Q: The target is a thioredoxin family protein from a Candidatus Aenigmatarchaeota archaeon, and one arginine stands out on a strand in an otherwise mostly uncharged site. The binder is a 63-residue minibinder.

Target sequence: MVFLTVIKMKIEVFYTKNCPKCPAAKALCAELAKEFGLEYVERDLEENLIEALQNGIAAAPTVVLDGKIVSRGAVPAKEKLVEEINKLKGK

Starting design: SSQVERFKRLLKKELKELAEENNPEKYNKLIKKIDRLFDEDNSDDLEKVQKKVAKIIKDFYAQ

In silico complex, binder last:
Amino acid sequence: MVFLTVIKMKIEVFYTKNCPKCPAAKALCAELAKEFGLEYVERDLEENLIEALQNGIAAAPTVVLDGKIVSRGAVPAKEKLVEEINKLKGK
Amino acid sequence: SSQVERFKRLLKKELKELAEENNPEKYNKLIKKIDRLFDEDNSDDLEKVQKKVAKIIKDFYAQ
Repeated sequence: MVFLTVIKMKIEVFYTKNCPKCPAAKALCAELAKEFGLEYVERDLEENLIEALQNGIAAAPTVVLDGKIVSRGAVPAKEKLVEEINKLKGK
Repeated sequence: SSQVERFKRLLKKELKELAEENNPEKYNKLIKKIDRLFDEDNSDDLEKVQKKVAKIIKDFYAQ
């Protein structure tokens, strides 16, 4: 079934080059992606700006979990991000 | 036209959320520039509108 190979949850971090908060957001998201078996993706906001804007993303860091914006222009609290991951895993 | 209006509404909503959650003074300046663009540009071409928005945002983050 092709569907199973594309249903892995994805956590995305949209960043910019001069973004003081972005390293912390990337580190947190990468850690949780590894812990929960998620695909981890970093997206340069400036290089992907049209696509990002189509989804209402206009700030860095922005954390997107399976298409849902979890945090805008900030590093999300770890507990909140874990809670959102568990919600999407069917809890 | 409906695609352009839908994009404008989505972006305004997300920028408002951004400003309220973080640094209102910083992001309100971005919002004002975007609002001015939307007031002055009545194009129905979604790609053209998005490119203009993208330039404003790119310049905002280049400072």

How do they meet?

A: The binder's first helix lies against target Asn55, Gly56 and that arginine, Arg72. Its third helix covers target Leu49, Ile50 and Leu53 and reaches Ala58 and Ala59. All structures and binding outcomes here are predictions, with no measurements behind them. Each step makes substitutions in the incumbent, the best binder so far.

Q: So if I introduce Y61D, does binding go down?

A: Yes, predicted binding drops. The binder's Tyr61 rests against target Ala58 and Ala59 and hydrogen-bonds to the Ala58 backbone. With aspartate, no reliable pose emerges. A short, charged side chain probably suits this alanine loop poorly.

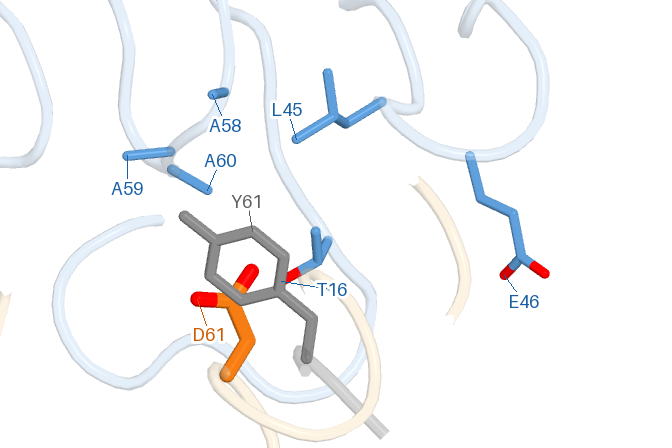
Y61D near target Leu45, Glu46, Ala58 and Ala59, with the old side chain gray, the new one orange and target residues blue. Only one of the repeated predictions is pictured each time, with dashes for its possible hydrogen bonds; the text counts only contacts that most of the models share.

Q: How would K51Y with V53A change the interaction?

A: They would be expected to weaken it. Binder Lys51 only grazes target Ile50, while binder Val53 sits against target Leu53. The variant's placement is uncertain. Alanine may leave a hydrophobic gap, but this step cannot separate the two substitutions.

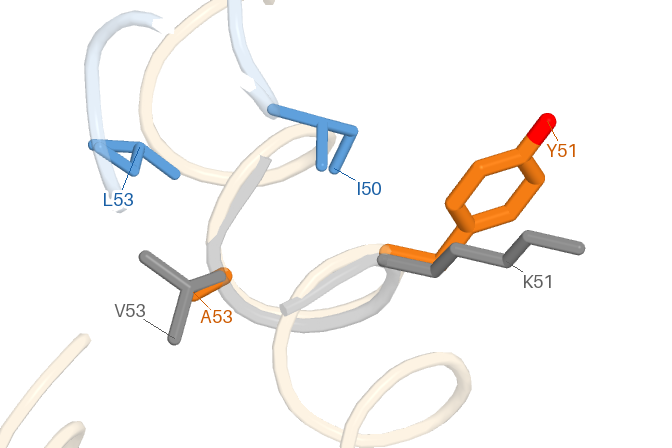
K51Y and V53A beside target Ile50 and Leu53.

Q: Choose one label for E17D: beneficial, detrimental, or neutral.

A: Detrimental, by prediction. Glu17, in the binder's first helix, lies against target Arg72, and the aspartate variant has no dependable pose. The charge is the same, so the shorter reach may be what matters.

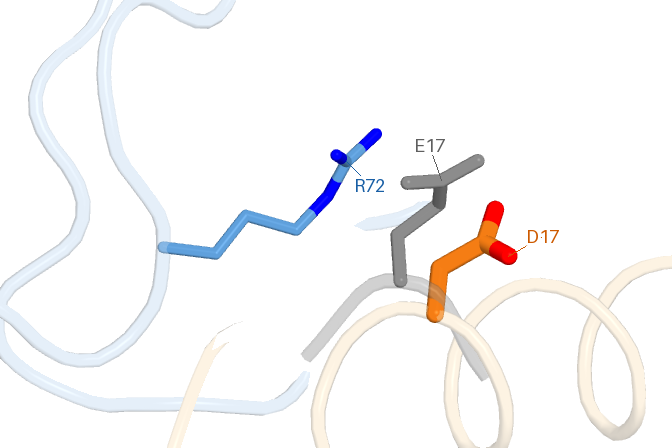
E17D beside target Arg72.

Q: Should E14K with Q50R be avoided?

A: Yes, modelled binding drops. Binder Glu14 touches target Gly56 and forms a salt bridge with Arg72, while binder Gln50 meets target Ile50. The variant cannot be placed with confidence. Lysine could repel the arginine, though either substitution may contribute.

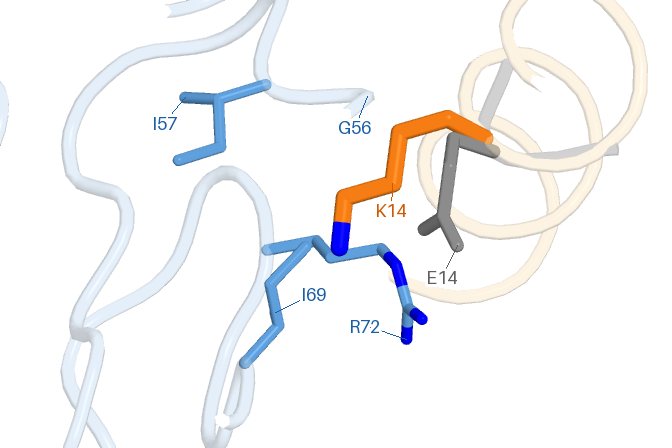
E14K overlaid on the earlier pose, with target Gly56, Ile69 and Arg72.

Q: Say whether E21K raises binding.

A: It doesn't; it lowers predicted binding. The binder's Glu21 also forms a salt bridge with target Arg72, and lysine leaves the docking uncertain. The likely reason is that an attraction becomes a repulsion.

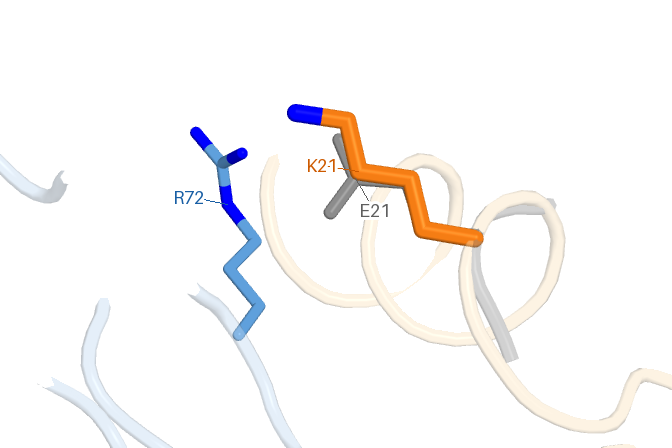
E21K overlaid on the earlier pose, beside target Arg72.

Q: If K51L and A54F were made, would binding suffer?

A: Yes, it is expected to suffer. In the binder's third helix, Ala54 fits against target Leu49 and Lys51 brushes target Ile50. No clear arrangement emerges afterward. A phenyl ring may crowd a space suited to a methyl group, but its effect is not isolated.

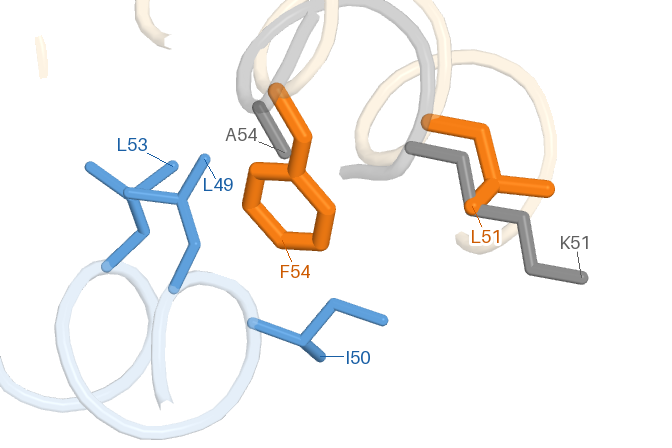
A54F and K51L near target Leu49, Ile50 and Leu53.

Q: If I introduce Y61I and A62K, does binding go down?

A: No, predicted binding goes up, and this becomes the incumbent. Binder Ile61 trades the tyrosine's loop contacts and hydrogen bond for packing against target Leu45 and Glu46. Binder Lys62 just reaches Glu46, where alanine had no lasting contact. Elsewhere, binder Gln50 gains a hydrogen bond to target Gln54, and binder Ile57 loses contact with target Leu53. New hydrophobic packing and a positive charge near glutamate could both help.

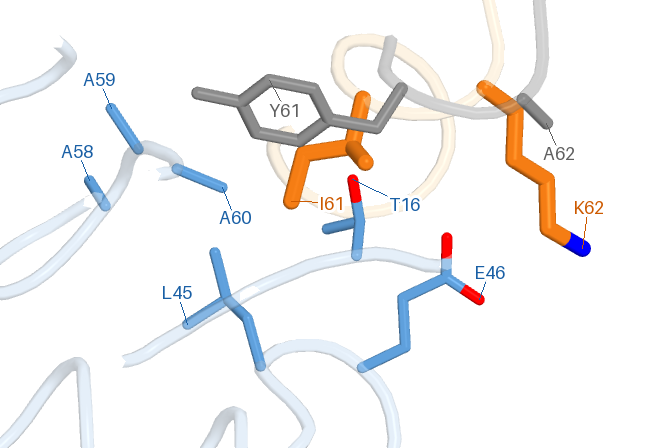
Y61I and A62K near target Leu45, Glu46, Ala58 and Ala59.

Q: How would K51Y alone change the interaction?

A: It would strengthen it in the prediction, so it is carried forward. Binder Tyr51 only skims target Ile50, as lysine did, so the contacts don't explain the gain. The result points toward V53A as the trouble in the earlier pair, although the incumbent has since changed.

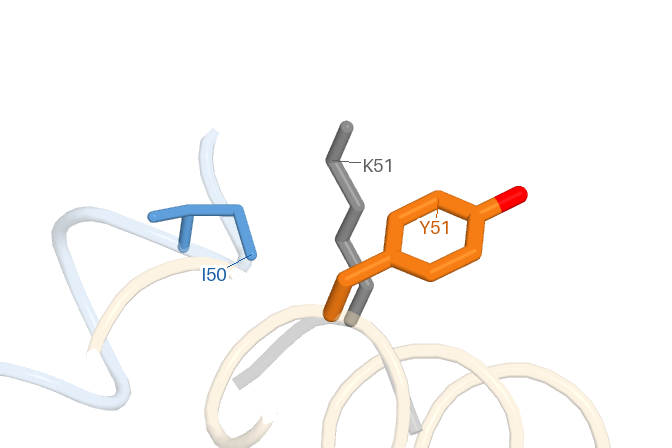
K51Y beside target Ile50.

Q: Is E17F with L18G beneficial, detrimental, or neutral?

A: Strongly detrimental, as modelled. Binder Glu17 and Leu18 both lean on target Arg72, and Leu18 also meets target Ala59. The variant has no trustworthy pose. The pair removes a negative charge and a packing side chain, and glycine tends to loosen helices; any of these could matter.

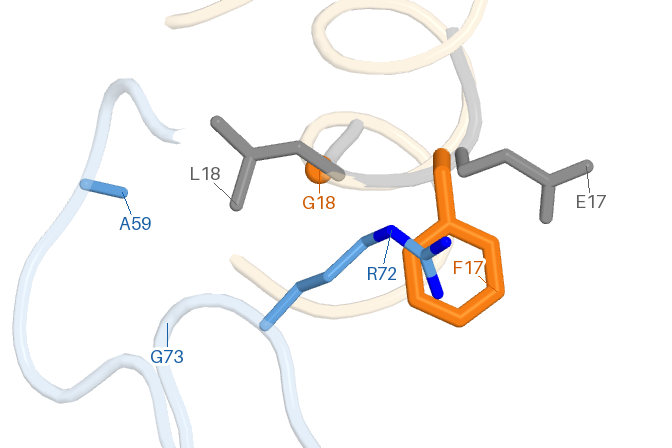
E17F and L18G overlaid on the earlier pose, with target Ala59, Arg72 and Gly73.

Q: Should I avoid Q50K with V53I?

A: Yes, computed binding falls sharply. Binder Gln50 hydrogen-bonds to target Gln54, and binder Val53 contacts target Leu53. Where the variant sits is unclear. Lysine cannot accept a hydrogen bond as glutamine can, and isoleucine adds bulk, so either might spoil the fit.

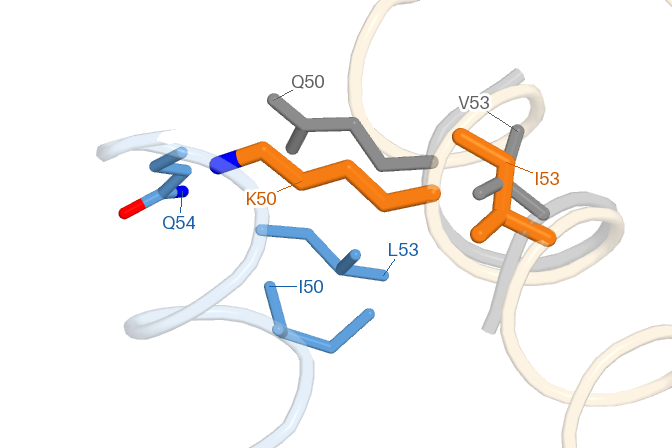
Q50K and V53I overlaid on the earlier pose, with target Ile50, Leu53 and Gln54.

Q: Say whether L10W with E17D raises binding.

A: It doesn't; predicted binding is far lower. Binder Leu10 lies over target Asn55 and Gly56, and binder Glu17 against target Arg72. No convincing complex emerges with the pair. E17D is already unfavorable alone in the starting design, and tryptophan may be too bulky so near the target's backbone.

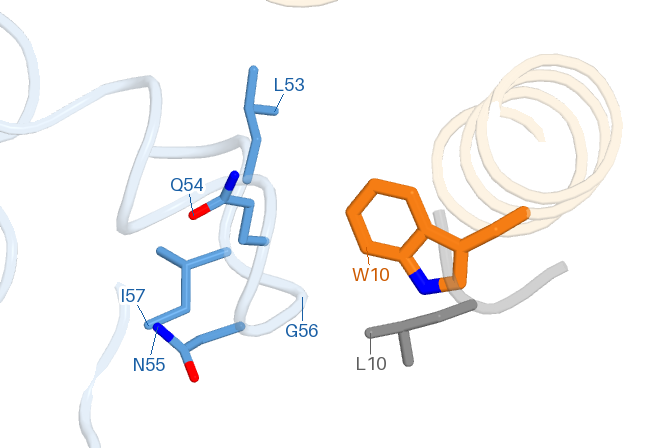
L10W near target Gln54, Asn55 and Gly56.

Q: If L18I and Y51L were made, would binding suffer?

A: Yes, severely, according to the prediction. Binder Leu18 contacts target Ala59 and Arg72, and binder Tyr51 lightly touches target Ile50. The variant's position is unresolved. Isoleucine branches closer to the backbone and may fit poorly, but the favorable tyrosine is lost at the same time.

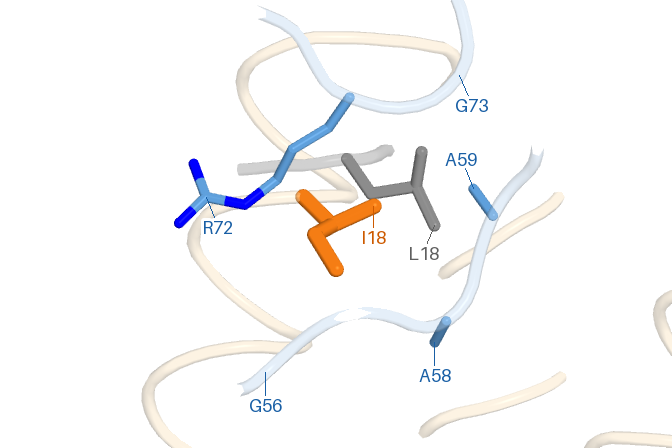
L18I near target Ala59, Arg72 and Gly73.

Q: So if I introduce K16R, does binding go down?

A: Yes, modelled binding drops. Neither lysine nor arginine at this position in the binder's first helix keeps a contact with the target, so the interface offers no explanation.

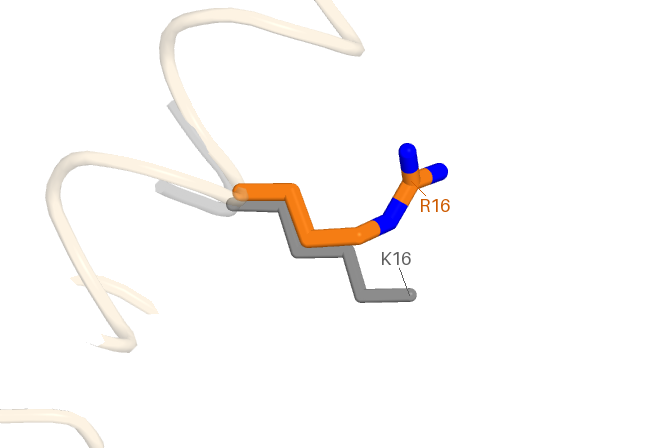
K16R, with no target residue near enough to be drawn.

Q: How would A54R change the interaction?

A: It would be expected to weaken it greatly. Binder Ala54 sits against target Leu49, and with arginine there is no reliable docking. Together with the earlier pair containing A54F, this suggests that the spot has little room for a large side chain.

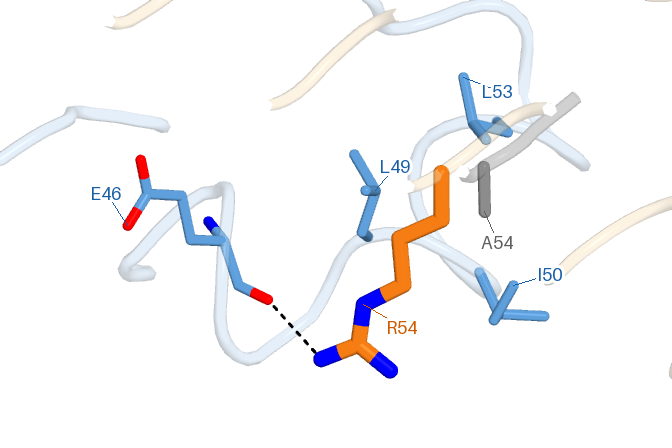
A54R near target Glu46, Leu49, Ile50 and Leu53.

Q: Choose one label for V53F: beneficial, detrimental, or neutral.

A: Detrimental, by a wide predicted margin. Binder Val53 nestles against target Leu53, whereas the phenylalanine variant finds no clear seat. Both side chains are hydrophobic, so size or shape is the likely problem.

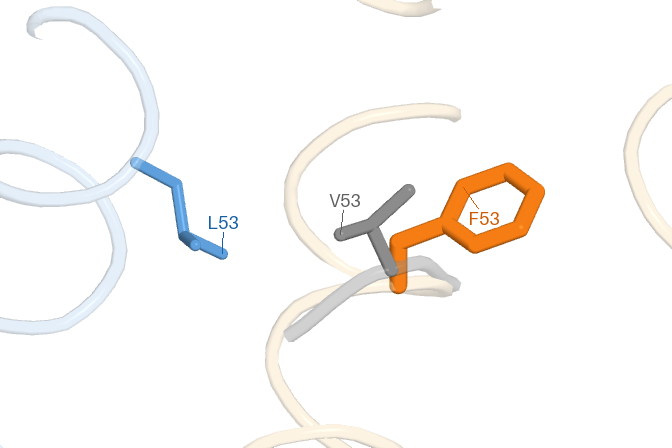
V53F beside target Leu53.

Q: Should Q50H be avoided?

A: Yes, predicted binding drops steeply. Binder Gln50 hydrogen-bonds to target Gln54, and histidine leaves the pose in doubt. Histidine can form hydrogen bonds too, but its rigid ring may not match the reach and angle of glutamine's amide.

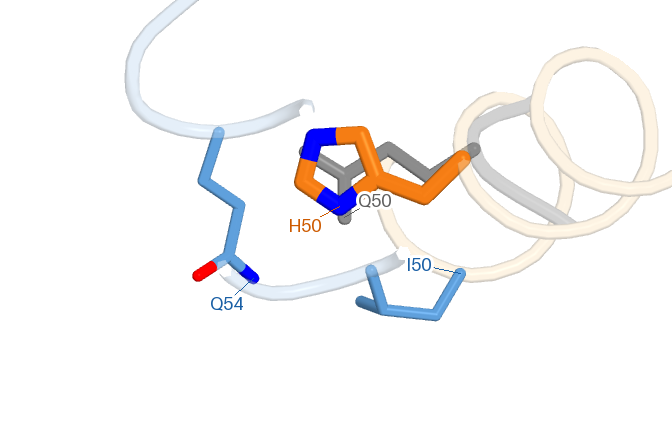
Q50H overlaid on the earlier pose, with target Ile50 and Gln54.

Q: Does F7L with K62R raise binding?

A: It doesn't; computed binding is much lower. Binder Phe7 rests on target Leu53, and binder Lys62 grazes target Glu46. The variant cannot be positioned reliably. Leucine may cover Leu53 less well than the ring does, though a cost from K62R cannot be excluded.

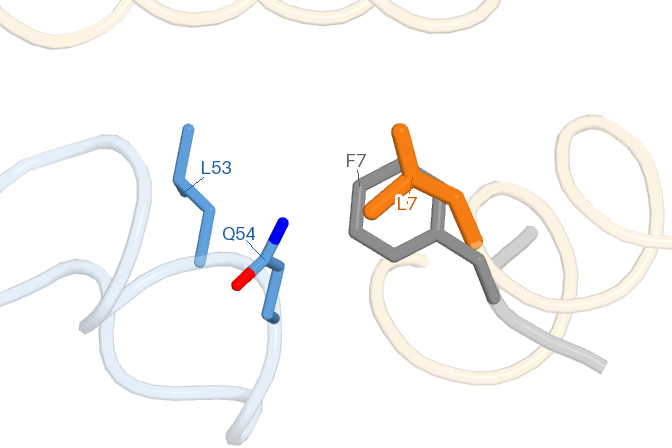
F7L near target Leu53 and Gln54.

Q: If E14R and I57H were made, would binding suffer?

A: Yes, it is predicted to suffer badly. Binder Glu14 pairs with target Arg72, and binder Ile57 contacts target Leu49. No dependable pose remains. One substitution would put like charges together and the other a polar ring against a hydrophobic patch, so both are plausible causes.

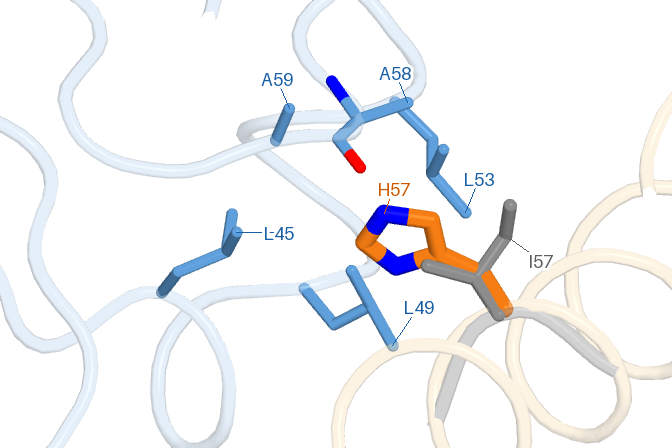
I57H overlaid on the earlier pose, with target Leu49, Leu53 and Ala58.

Q: If I introduce L10M and I57V, does binding go down?

A: No, predicted binding rises greatly, and the pair joins the incumbent. Binder Met10 keeps leucine's contacts with target Asn55 and Gly56 and adds Gln54. Binder Val57 meets target Leu53 and Ala58, where isoleucine met Leu49. Binder Lys13 also no longer sits close to the like charge of target Arg72. A flexible methionine and a smaller valine may let the helices settle more comfortably, but neither can take the credit alone.

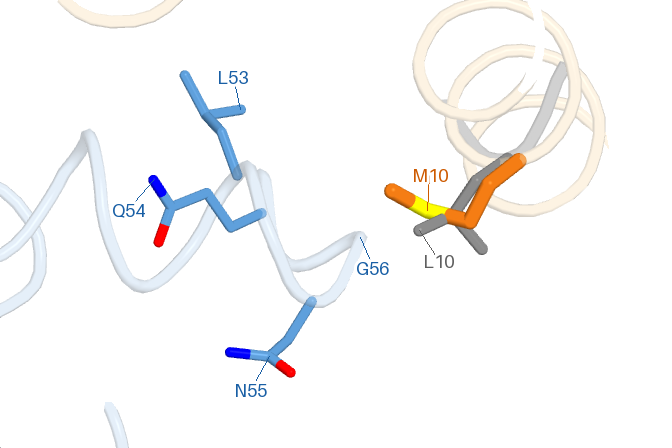
L10M near target Leu53, Gln54, Asn55 and Gly56.

Q: Which design is best overall?

A: The one carrying L10M, K51Y, I57V, Y61I and A62K. Its predicted binding is far better than the starting design's, and its interface is modelled with confidence.

Final design: SSQVERFKRMLKKELKELAEENNPEKYNKLIKKIDRLFDEDNSDDLEKVQYKVAKIVKDFIKQ

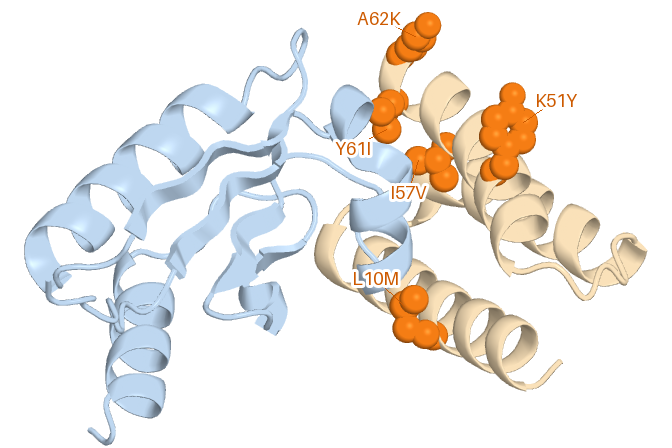
The whole final complex, with the target pale blue, the binder pale orange and side chains that differ from the start as orange spheres.

Q: What does this target want from a binder?

A: Around target Arg72, the predictions favor long acidic side chains. Binder Glu14, Glu17 and Glu21 all form salt bridges with it in the final design, while Leu18 lies against it and Asn22 hydrogen-bonds to its backbone. Nearby, binder Tyr27 meets target Ala59.

Over target Leu49, Leu53 and Ala58, they favor hydrophobic binder residues of closely matched size: aromatic Phe7, small Ala54, and compact Val53 and Val57. Target Gln54 is met by the binder's Gln50 amide and flexible Met10, and target Leu45 and Glu46 by binder Ile61. The support for Met10 with Val57, and for Ile61 with Lys62, applies to each pair together. Binder Tyr51 is favored despite little contact.

The predictions argue against positive charges facing target Arg72, shortening binder Glu17, putting histidine at binder position 50 or aspartate at 61, and placing large side chains at binder positions 53 and 54.